Tuning a minibinder against a pentapeptide repeat-containing protein

The target is a pentapeptide repeat-containing protein with this sequence: MKDILHQNKTFEGIDYTNQAISGREFDGCTFKNCDFSNTDLSNNSFLECQFEHCNLSNIKLNSAKLQDVAFTHCKIMGVDFSGCHDFLLSVEFTNCSLDYAFFGRKNFKKTKFTGCSIKEANFTDTDLTEAKFADCDLLRTVFQNTNLEKADFYTAYNYTLDPEVNRIKKAKFSTQGALGLLAKYNISIKQ

The starting design is a 63-residue minibinder: SRLKPRLAKLKGIAQEKLDEVMALIDSGEATIEQIEKATEIYYMVLGAIEKYKGKVKAEAAAQ

Modelled complex:
Amino acid sequence: MKDILHQNKTFEGIDYTNQAISGREFDGCTFKNCDFSNTDLSNNSFLECQFEHCNLSNIKLNSAKLQDVAFTHCKIMGVDFSGCHDFLLSVEFTNCSLDYAFFGRKNFKKTKFTGCSIKEANFTDTDLTEAKFADCDLLRTVFQNTNLEKADFYTAYNYTLDPEVNRIKKAKFSTQGALGLLAKYNISIKQ
Amino acid sequence: SRLKPRLAKLKGIAQEKLDEVMALIDSGEATIEQIEKATEIYYMVLGAIEKYKGKVKAEAAAQ
Repeated sequence: MKDILHQNKTFEGIDYTNQAISGREFDGCTFKNCDFSNTDLSNNSFLECQFEHCNLSNIKLNSAKLQDVAFTHCKIMGVDFSGCHDFLLSVEFTNCSLDYAFFGRKNFKKTKFTGCSIKEANFTDTDLTEAKFADCDLLRTVFQNTNLEKADFYTAYNYTLDPEVNRIKKAKFSTQGALGLLAKYNISIKQ
Repeated sequence: SRLKPRLAKLKGIAQEKLDEVMALIDSGEATIEQIEKATEIYYMVLGAIEKYKGKVKAEAAAQ
């Protein structure tokens, strides 16, 4: 991977942990079974890229552009997305592990998380308007000053969030999941 | 292939950003800085559209 611009390429089974990757543009690229763990991906641009079965845990993303990027079956643990470039930021996650990830202070409107583990993540000061958490585990994930208007938690589980410090107008909750909105009050609820 | 669908998506985003600029102006409560930031984003999307028009032309010429 020596060129600055990569278009419509598939990268399979590559160990990036020992490679310098900076200032690159990836347009319509697919990364399959690649290991990016602990790699600094700062200052790279990913447009309409797919990451499939990749290890992206603990990557650095400062000023990285992520435009229409899909992650499927990826490990994305401990990743700080707050440093990503704001312009046209658009991602989706399917069957990923996002445990310990930080999304704070970013615009993730309409972002879809499907079948993801999102434990101990942080969405402080995040715009999640119309985001969807389908079949996601949100155990101990922080929602503080989060815009969740019209967000869909219908099939999400293990979440707690304080409705007094989050915008939840028209958000969707299951009957059982809605009990997570009462956690701050330390009440007893009998099934 | 995916270039034309992407160009169409960018055009939709441009309209959305323009609507946001106009809404800020029409509100009468936005600061100059808020309006300028929204306008800059709109022009950045227009720049992306022009880049993709060039990519579509280059792809057609290579066919």

All structures and effects on binding described here are computed, and none has been measured.

The first trial makes the replacement V45T in binder helix 2. The starting design has no reliable placement on the target, so V45 has no contacts to describe. Predicted binding is about the same, and the start remains the working design. T45 rests against target F87, but swapping a methyl group for a hydroxyl brings no evident benefit.

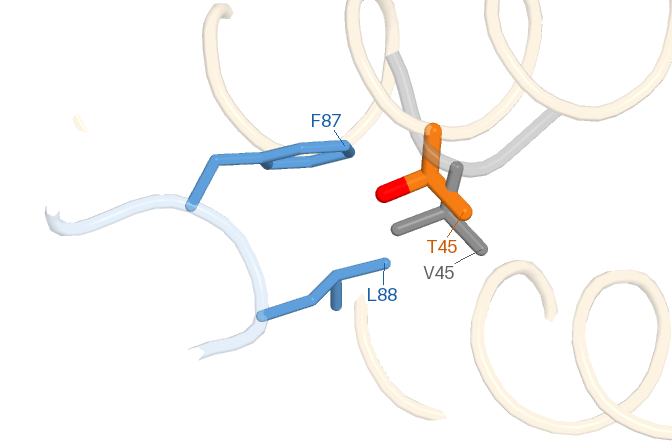
V45T is shown beside target F87 and L88, with the old side chain gray, the new one orange and target residues blue. Each close-up shows one of several predicted models, with close polar atoms joined by dashes; the description keeps to bonds found in a majority of the models.

Trial 2, R2H/R6M, replaces two arginines in helix 1, neither with a defined partner. The pair is expected to hurt, and the binder's placement stays uncertain. Lost positive charge may be responsible, though the two replacements cannot be judged separately.

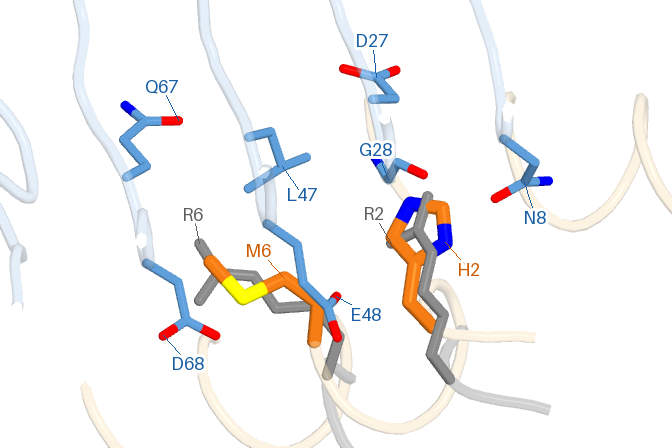
R2H/R6M is shown with target N8, D27, E48, Q67 and D68.

Trial 3 combines L18R in helix 1 with K53E in helix 2, again with no established contacts to lose. The variant underperforms in silico and finds no clear binding position. One replacement puts a charge in place of a hydrophobic side chain and the other reverses a charge, but there are no contacts to explain the result.

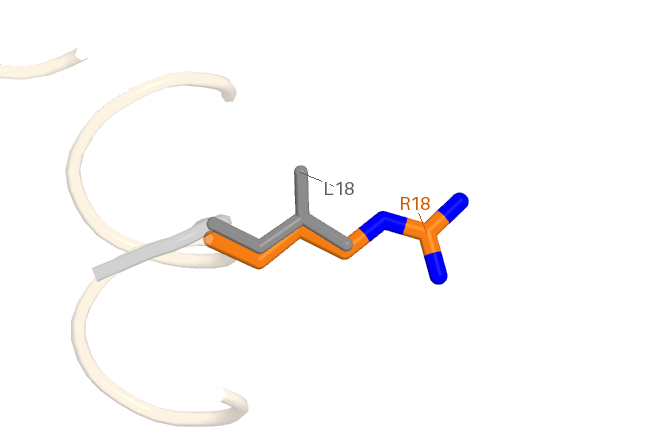
L18R is shown with no target residue close enough to draw.

Trial 4 tries R2N alone, trading an arginine with no assigned contacts for a short, neutral amide. The predicted effect is negative. The complex remains unresolved, but this single replacement suggests that arginine's length or charge is useful at binder position 2.

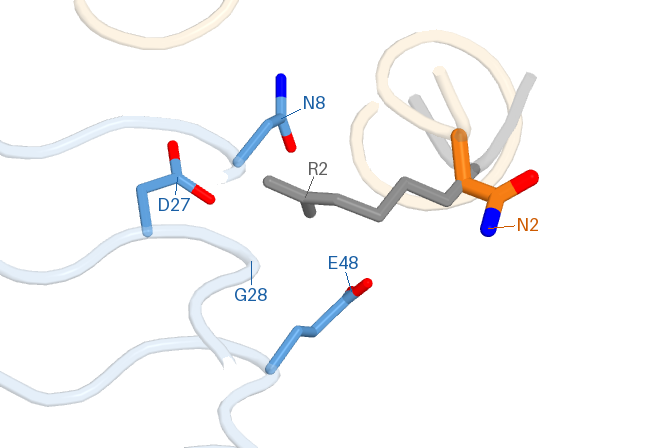
R2N is shown with target N8, D27, G28 and E48.

Trial 5 makes a similar exchange, R6Q, at another arginine whose partners are undefined. It is predicted to weaken binding. Again no dependable arrangement emerges, so it is only an inference that binder position 6 needs more than a polar side chain.

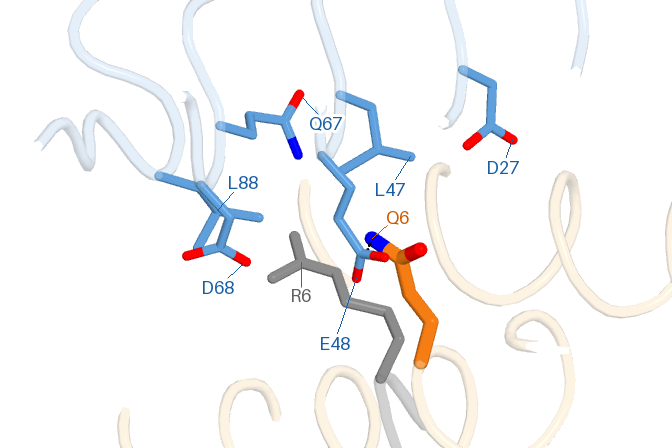
R6Q is shown with target L47, E48, Q67 and D68.

Trial 6, P5R/A8E, puts charged residues in place of a proline and an alanine in helix 1, neither with known contacts. It is expected to enhance affinity greatly, and both replacements enter the working design. The binder now has a defined position, yet its R5 and E8 make no lasting contact with the target. The benefit may lie within the helix: proline lacks the backbone NH used in helical hydrogen bonds, and arginine and glutamate three residues apart can pair. Either replacement, or both, could be responsible.

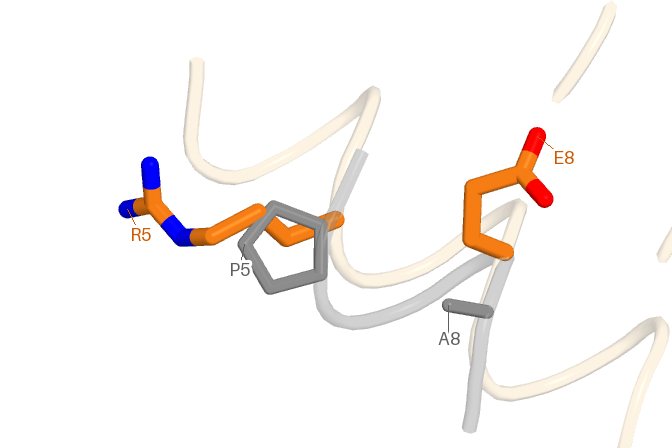
P5R/A8E is shown with no target residue near enough to include.

Trial 7 is L3S/R6N. In the working design, binder L3 lies against target Q7, while binder R6 packs against target E48, forms salt bridges with E48 and D68, and hydrogen-bonds to Q67. The variant underperforms badly in silico and no longer settles on the target. Both new side chains are shorter, so lost packing and lost charge pairing are each plausible causes.

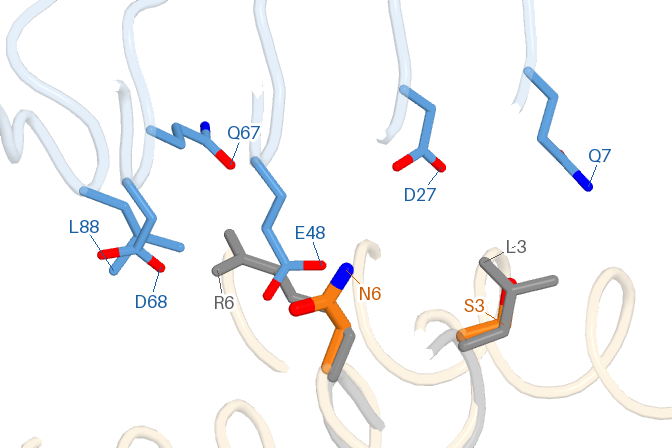
L3S/R6N is overlaid on the earlier design's pose, near target Q7, E48, Q67 and D68.

Trial 8, R6Q/V45I, changes the arginine that links target E48 and D68 and the valine that touches target F87. The predicted effect is strongly negative. Binder I45 still meets F87, but Q6 offers only a hydrogen bond to D68. Elsewhere, binder R2 gains packing against target E48, and binder Y52 shifts its packing from target D27 to L47. The missing salt bridges are the likelier cause, since R6Q alone is unfavorable in the starting design, although V45I may contribute.

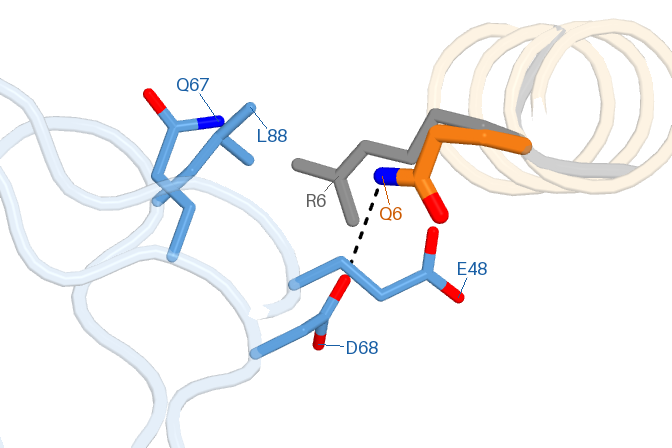
R6Q is shown with target E48, Q67, D68 and L88.

Trial 9, D26E, lengthens an acidic side chain in binder helix 1 that has no persistent target partner. Predicted affinity is essentially unchanged, and the replacement is not kept. E26 also stays out of the interface, which probably explains why the extra methylene matters so little.

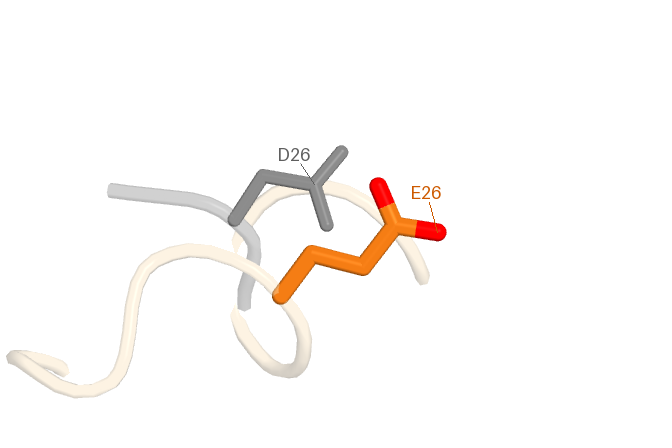
D26E is shown with no target residue within drawing distance.

Trial 10 is R6N/K55R. Binder R6 engages target E48, Q67 and D68, while K55, in helix 2, forms salt bridges with target E25 and D27. The combination is expected to reduce affinity sharply. Binder R55 keeps those bridges and adds packing against target L5, whereas binder N6 only grazes target L47, E48 and Q67. This points toward position 6 without isolating it. New packing by binder R2 on target E48 and binder Y52 on target L47 does not compensate.

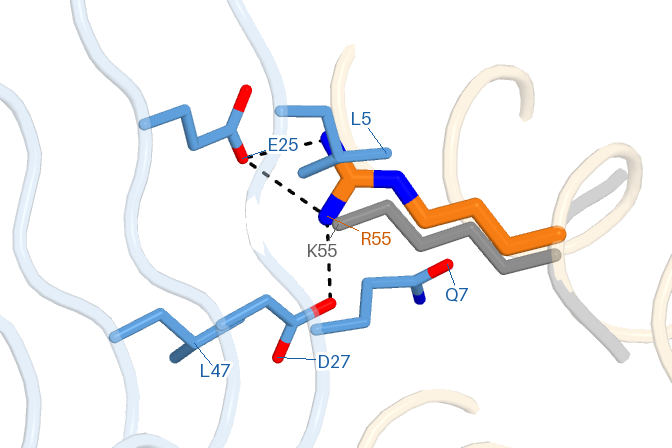
K55R is shown with target L5, Q7, E25, D27 and L47.

Trial 11 makes R2F/I13N in helix 1. Binder R2 forms salt bridges with target D27 and E48, hydrogen-bonds to target N8 and the D27 backbone, and lies against D27 and G28. Binder I13 touches target L88. The pair is predicted to weaken binding severely, and the binder's position becomes uncertain. Phenylalanine cannot reproduce arginine's polar network, and asparagine is a poor partner for leucine, so either could do the damage.

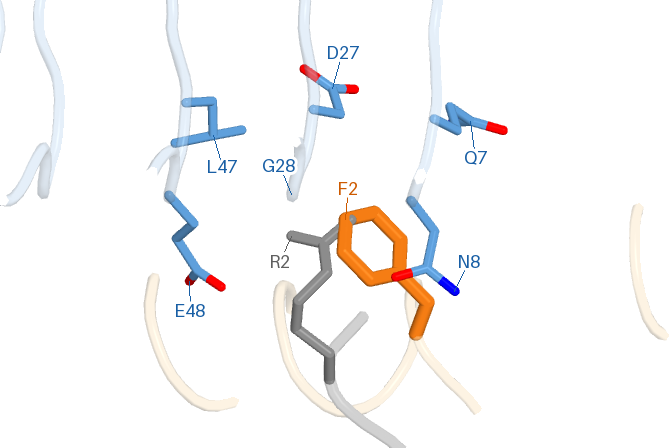
R2F is shown with target N8, D27, G28 and E48.

Trial 12, K51I/K55E, replaces two helix 2 lysines. Both form salt bridges with target E25, and K55 also pairs with target D27. This is expected to hurt a great deal. No reliable complex remains, plausibly because isoleucine removes one attraction while glutamate brings a negative charge up to the target's acids.

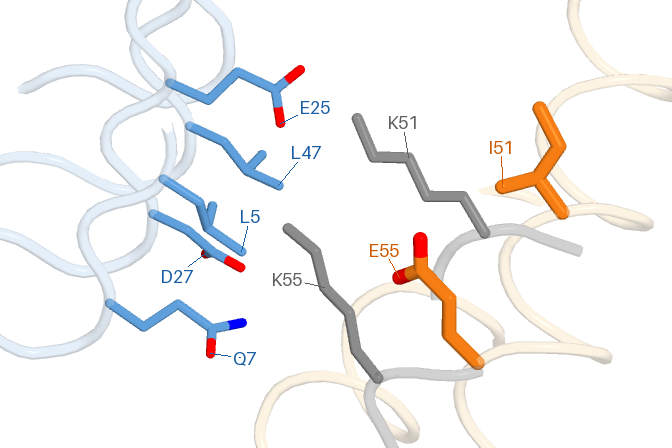
K51I/K55E is shown with target L5, Q7, E25, D27 and L47.

Trial 13 tests R6Y by itself, putting an aromatic ring where arginine reaches target E48, Q67 and D68. It underperforms by a wide margin in silico. Y6 packs against target L47 and E48, but the salt bridges and the hydrogen bond disappear, and binder R2 and Y52 adjust their packing as in trial 8. Nothing else is replaced, so this is the clearest sign that packing cannot stand in for arginine's charged tip here.

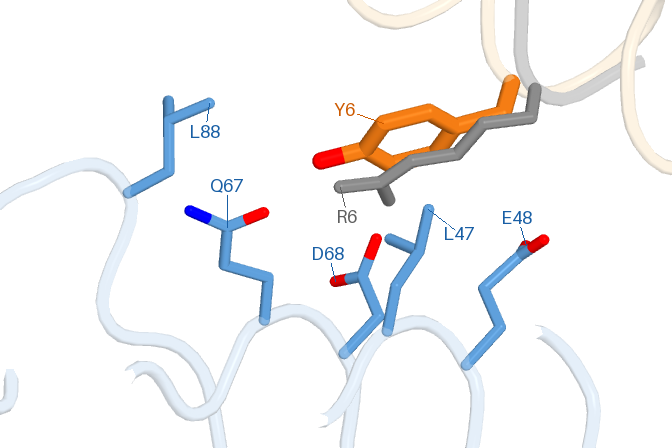
R6Y is shown with target L47, E48, Q67, D68 and L88.

Trial 14 is K51L/Y52F in helix 2. Binder K51 pairs with target E25, and binder Y52 both leans on and hydrogen-bonds to target D27. The predicted effect is large and negative. Binder L51 has no regular target contact, F52 only brushes target L47, and binder R2 loses its hydrogen bond to the D27 backbone. Both replacements remove groups that complement an acid, which likely explains the loss, though their shares are unknown.

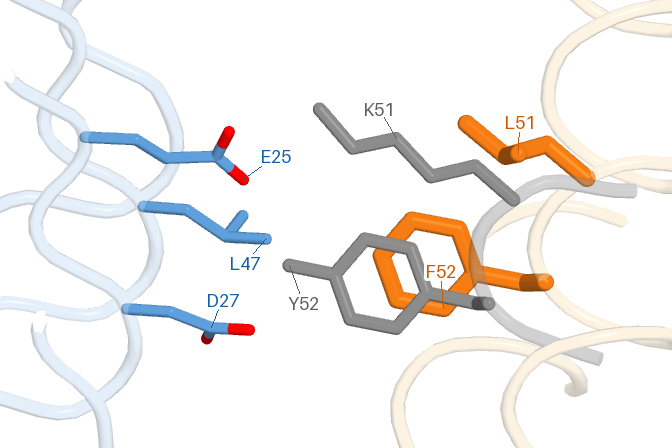
K51L/Y52F is shown with target E25, D27 and L47.

Trial 15, K55N, puts a neutral amide in place of the lysine that bridges target E25 and D27. It outperforms the working design in silico and is carried forward. N55 hydrogen-bonds to both acids, packs against target L5 and makes a backbone hydrogen bond with target Q7. Binder Y52 gains packing on target L47, and binder E59 gains a backbone hydrogen bond with Q7 and a hydrogen bond to target N8. The shorter side chain may let this end of helix 2 sit closer while still satisfying the acids.

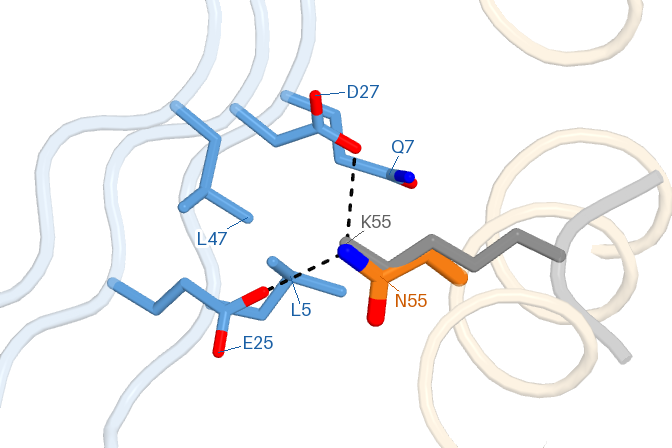
K55N is shown with target L5, Q7, E25, D27 and L47.

Trial 16 is K9E/E59L. Binder K9, in helix 1, forms a salt bridge with target D68, and E59 makes the hydrogen bonds with target Q7 and N8 just described. The pair is expected to reduce affinity substantially, leaving no well-defined complex. Binder E9 probably repels D68, and the L59 side chain cannot form hydrogen bonds, but the two effects are not separated.

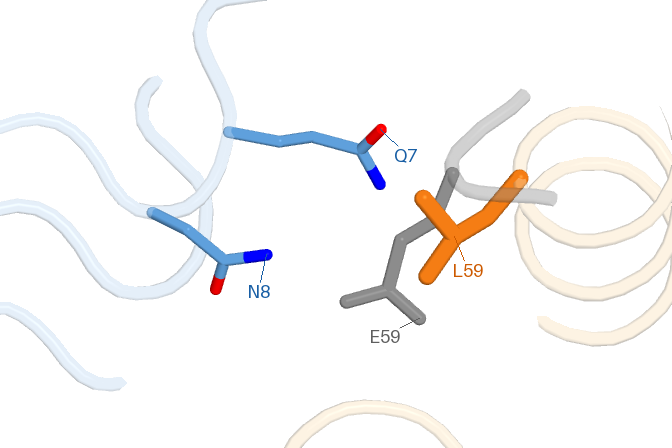
E59L is overlaid on the earlier design's pose, beside target Q7 and N8.

Trial 17 makes R2H/L3P at the start of helix 1. Binder R2 engages target N8, D27, G28 and E48, while L3 now only skims target Q7, N8 and D27. The replacements are predicted to weaken binding markedly. Binder H2 hardly reaches E48, P3 holds no stable contact, and binder N55 loses its hydrogen bond to D27, although binder R6 gains packing on target L47. Histidine is probably too short and too weakly charged to replace arginine, and proline may also alter the helix's first turn.

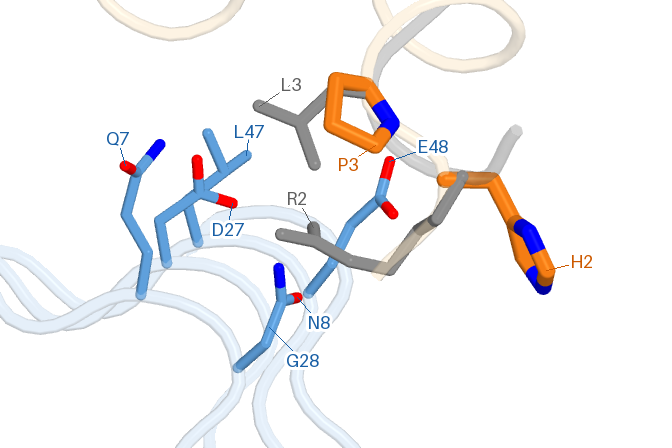
R2H/L3P is shown with target Q7, N8, D27, G28, L47 and E48.

The best design overall comes from trial 15 and carries P5R/A8E/K55N. It far outperforms the start in silico, and its interface is predicted with confidence. Its sequence is: SRLKRRLEKLKGIAQEKLDEVMALIDSGEATIEQIEKATEIYYMVLGAIEKYKGNVKAEAAAQ

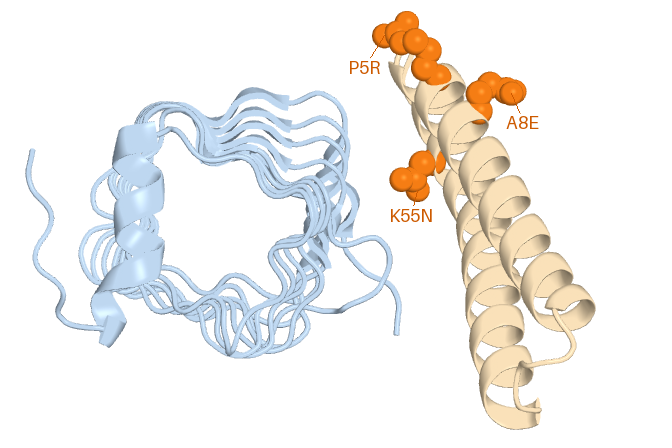
The final complex has the target in pale blue, the binder in pale orange and the P5R/A8E/K55N side chains as orange spheres.

The predictions favor a binder that meets the target's acidic residues E25, D27, E48 and D68 with positive charges and hydrogen-bond donors. On helix 1, that means arginine at position 2 for target D27 and E48, arginine at position 6 for E48 and D68, and lysine at position 9 for D68. The evidence is firmest for the arginines, where even single replacements are unfavorable.

On helix 2, the favored arrangement has K51 pairing with target E25, Y52 hydrogen-bonding to target D27, and E59 reaching target Q7 and N8, although these binder residues are only tested in double replacements. At position 55, asparagine is preferred to lysine, so a compact donor can suit an acidic patch better than a full charge. Hydrophobic contacts complete the modelled interface, with binder I13 on target L88 and binder M44, V45 and A48 around target F87.

The predictions also favor binder R5 and E8 together over the original proline and alanine, perhaps because they steady helix 1. They argue against neutral or aromatic substitutes for the arginines at positions 2 and 6. Less directly, they discourage acids at binder positions 9 and 55, proline early in helix 1, and purely hydrophobic side chains where the target presents a carboxylate.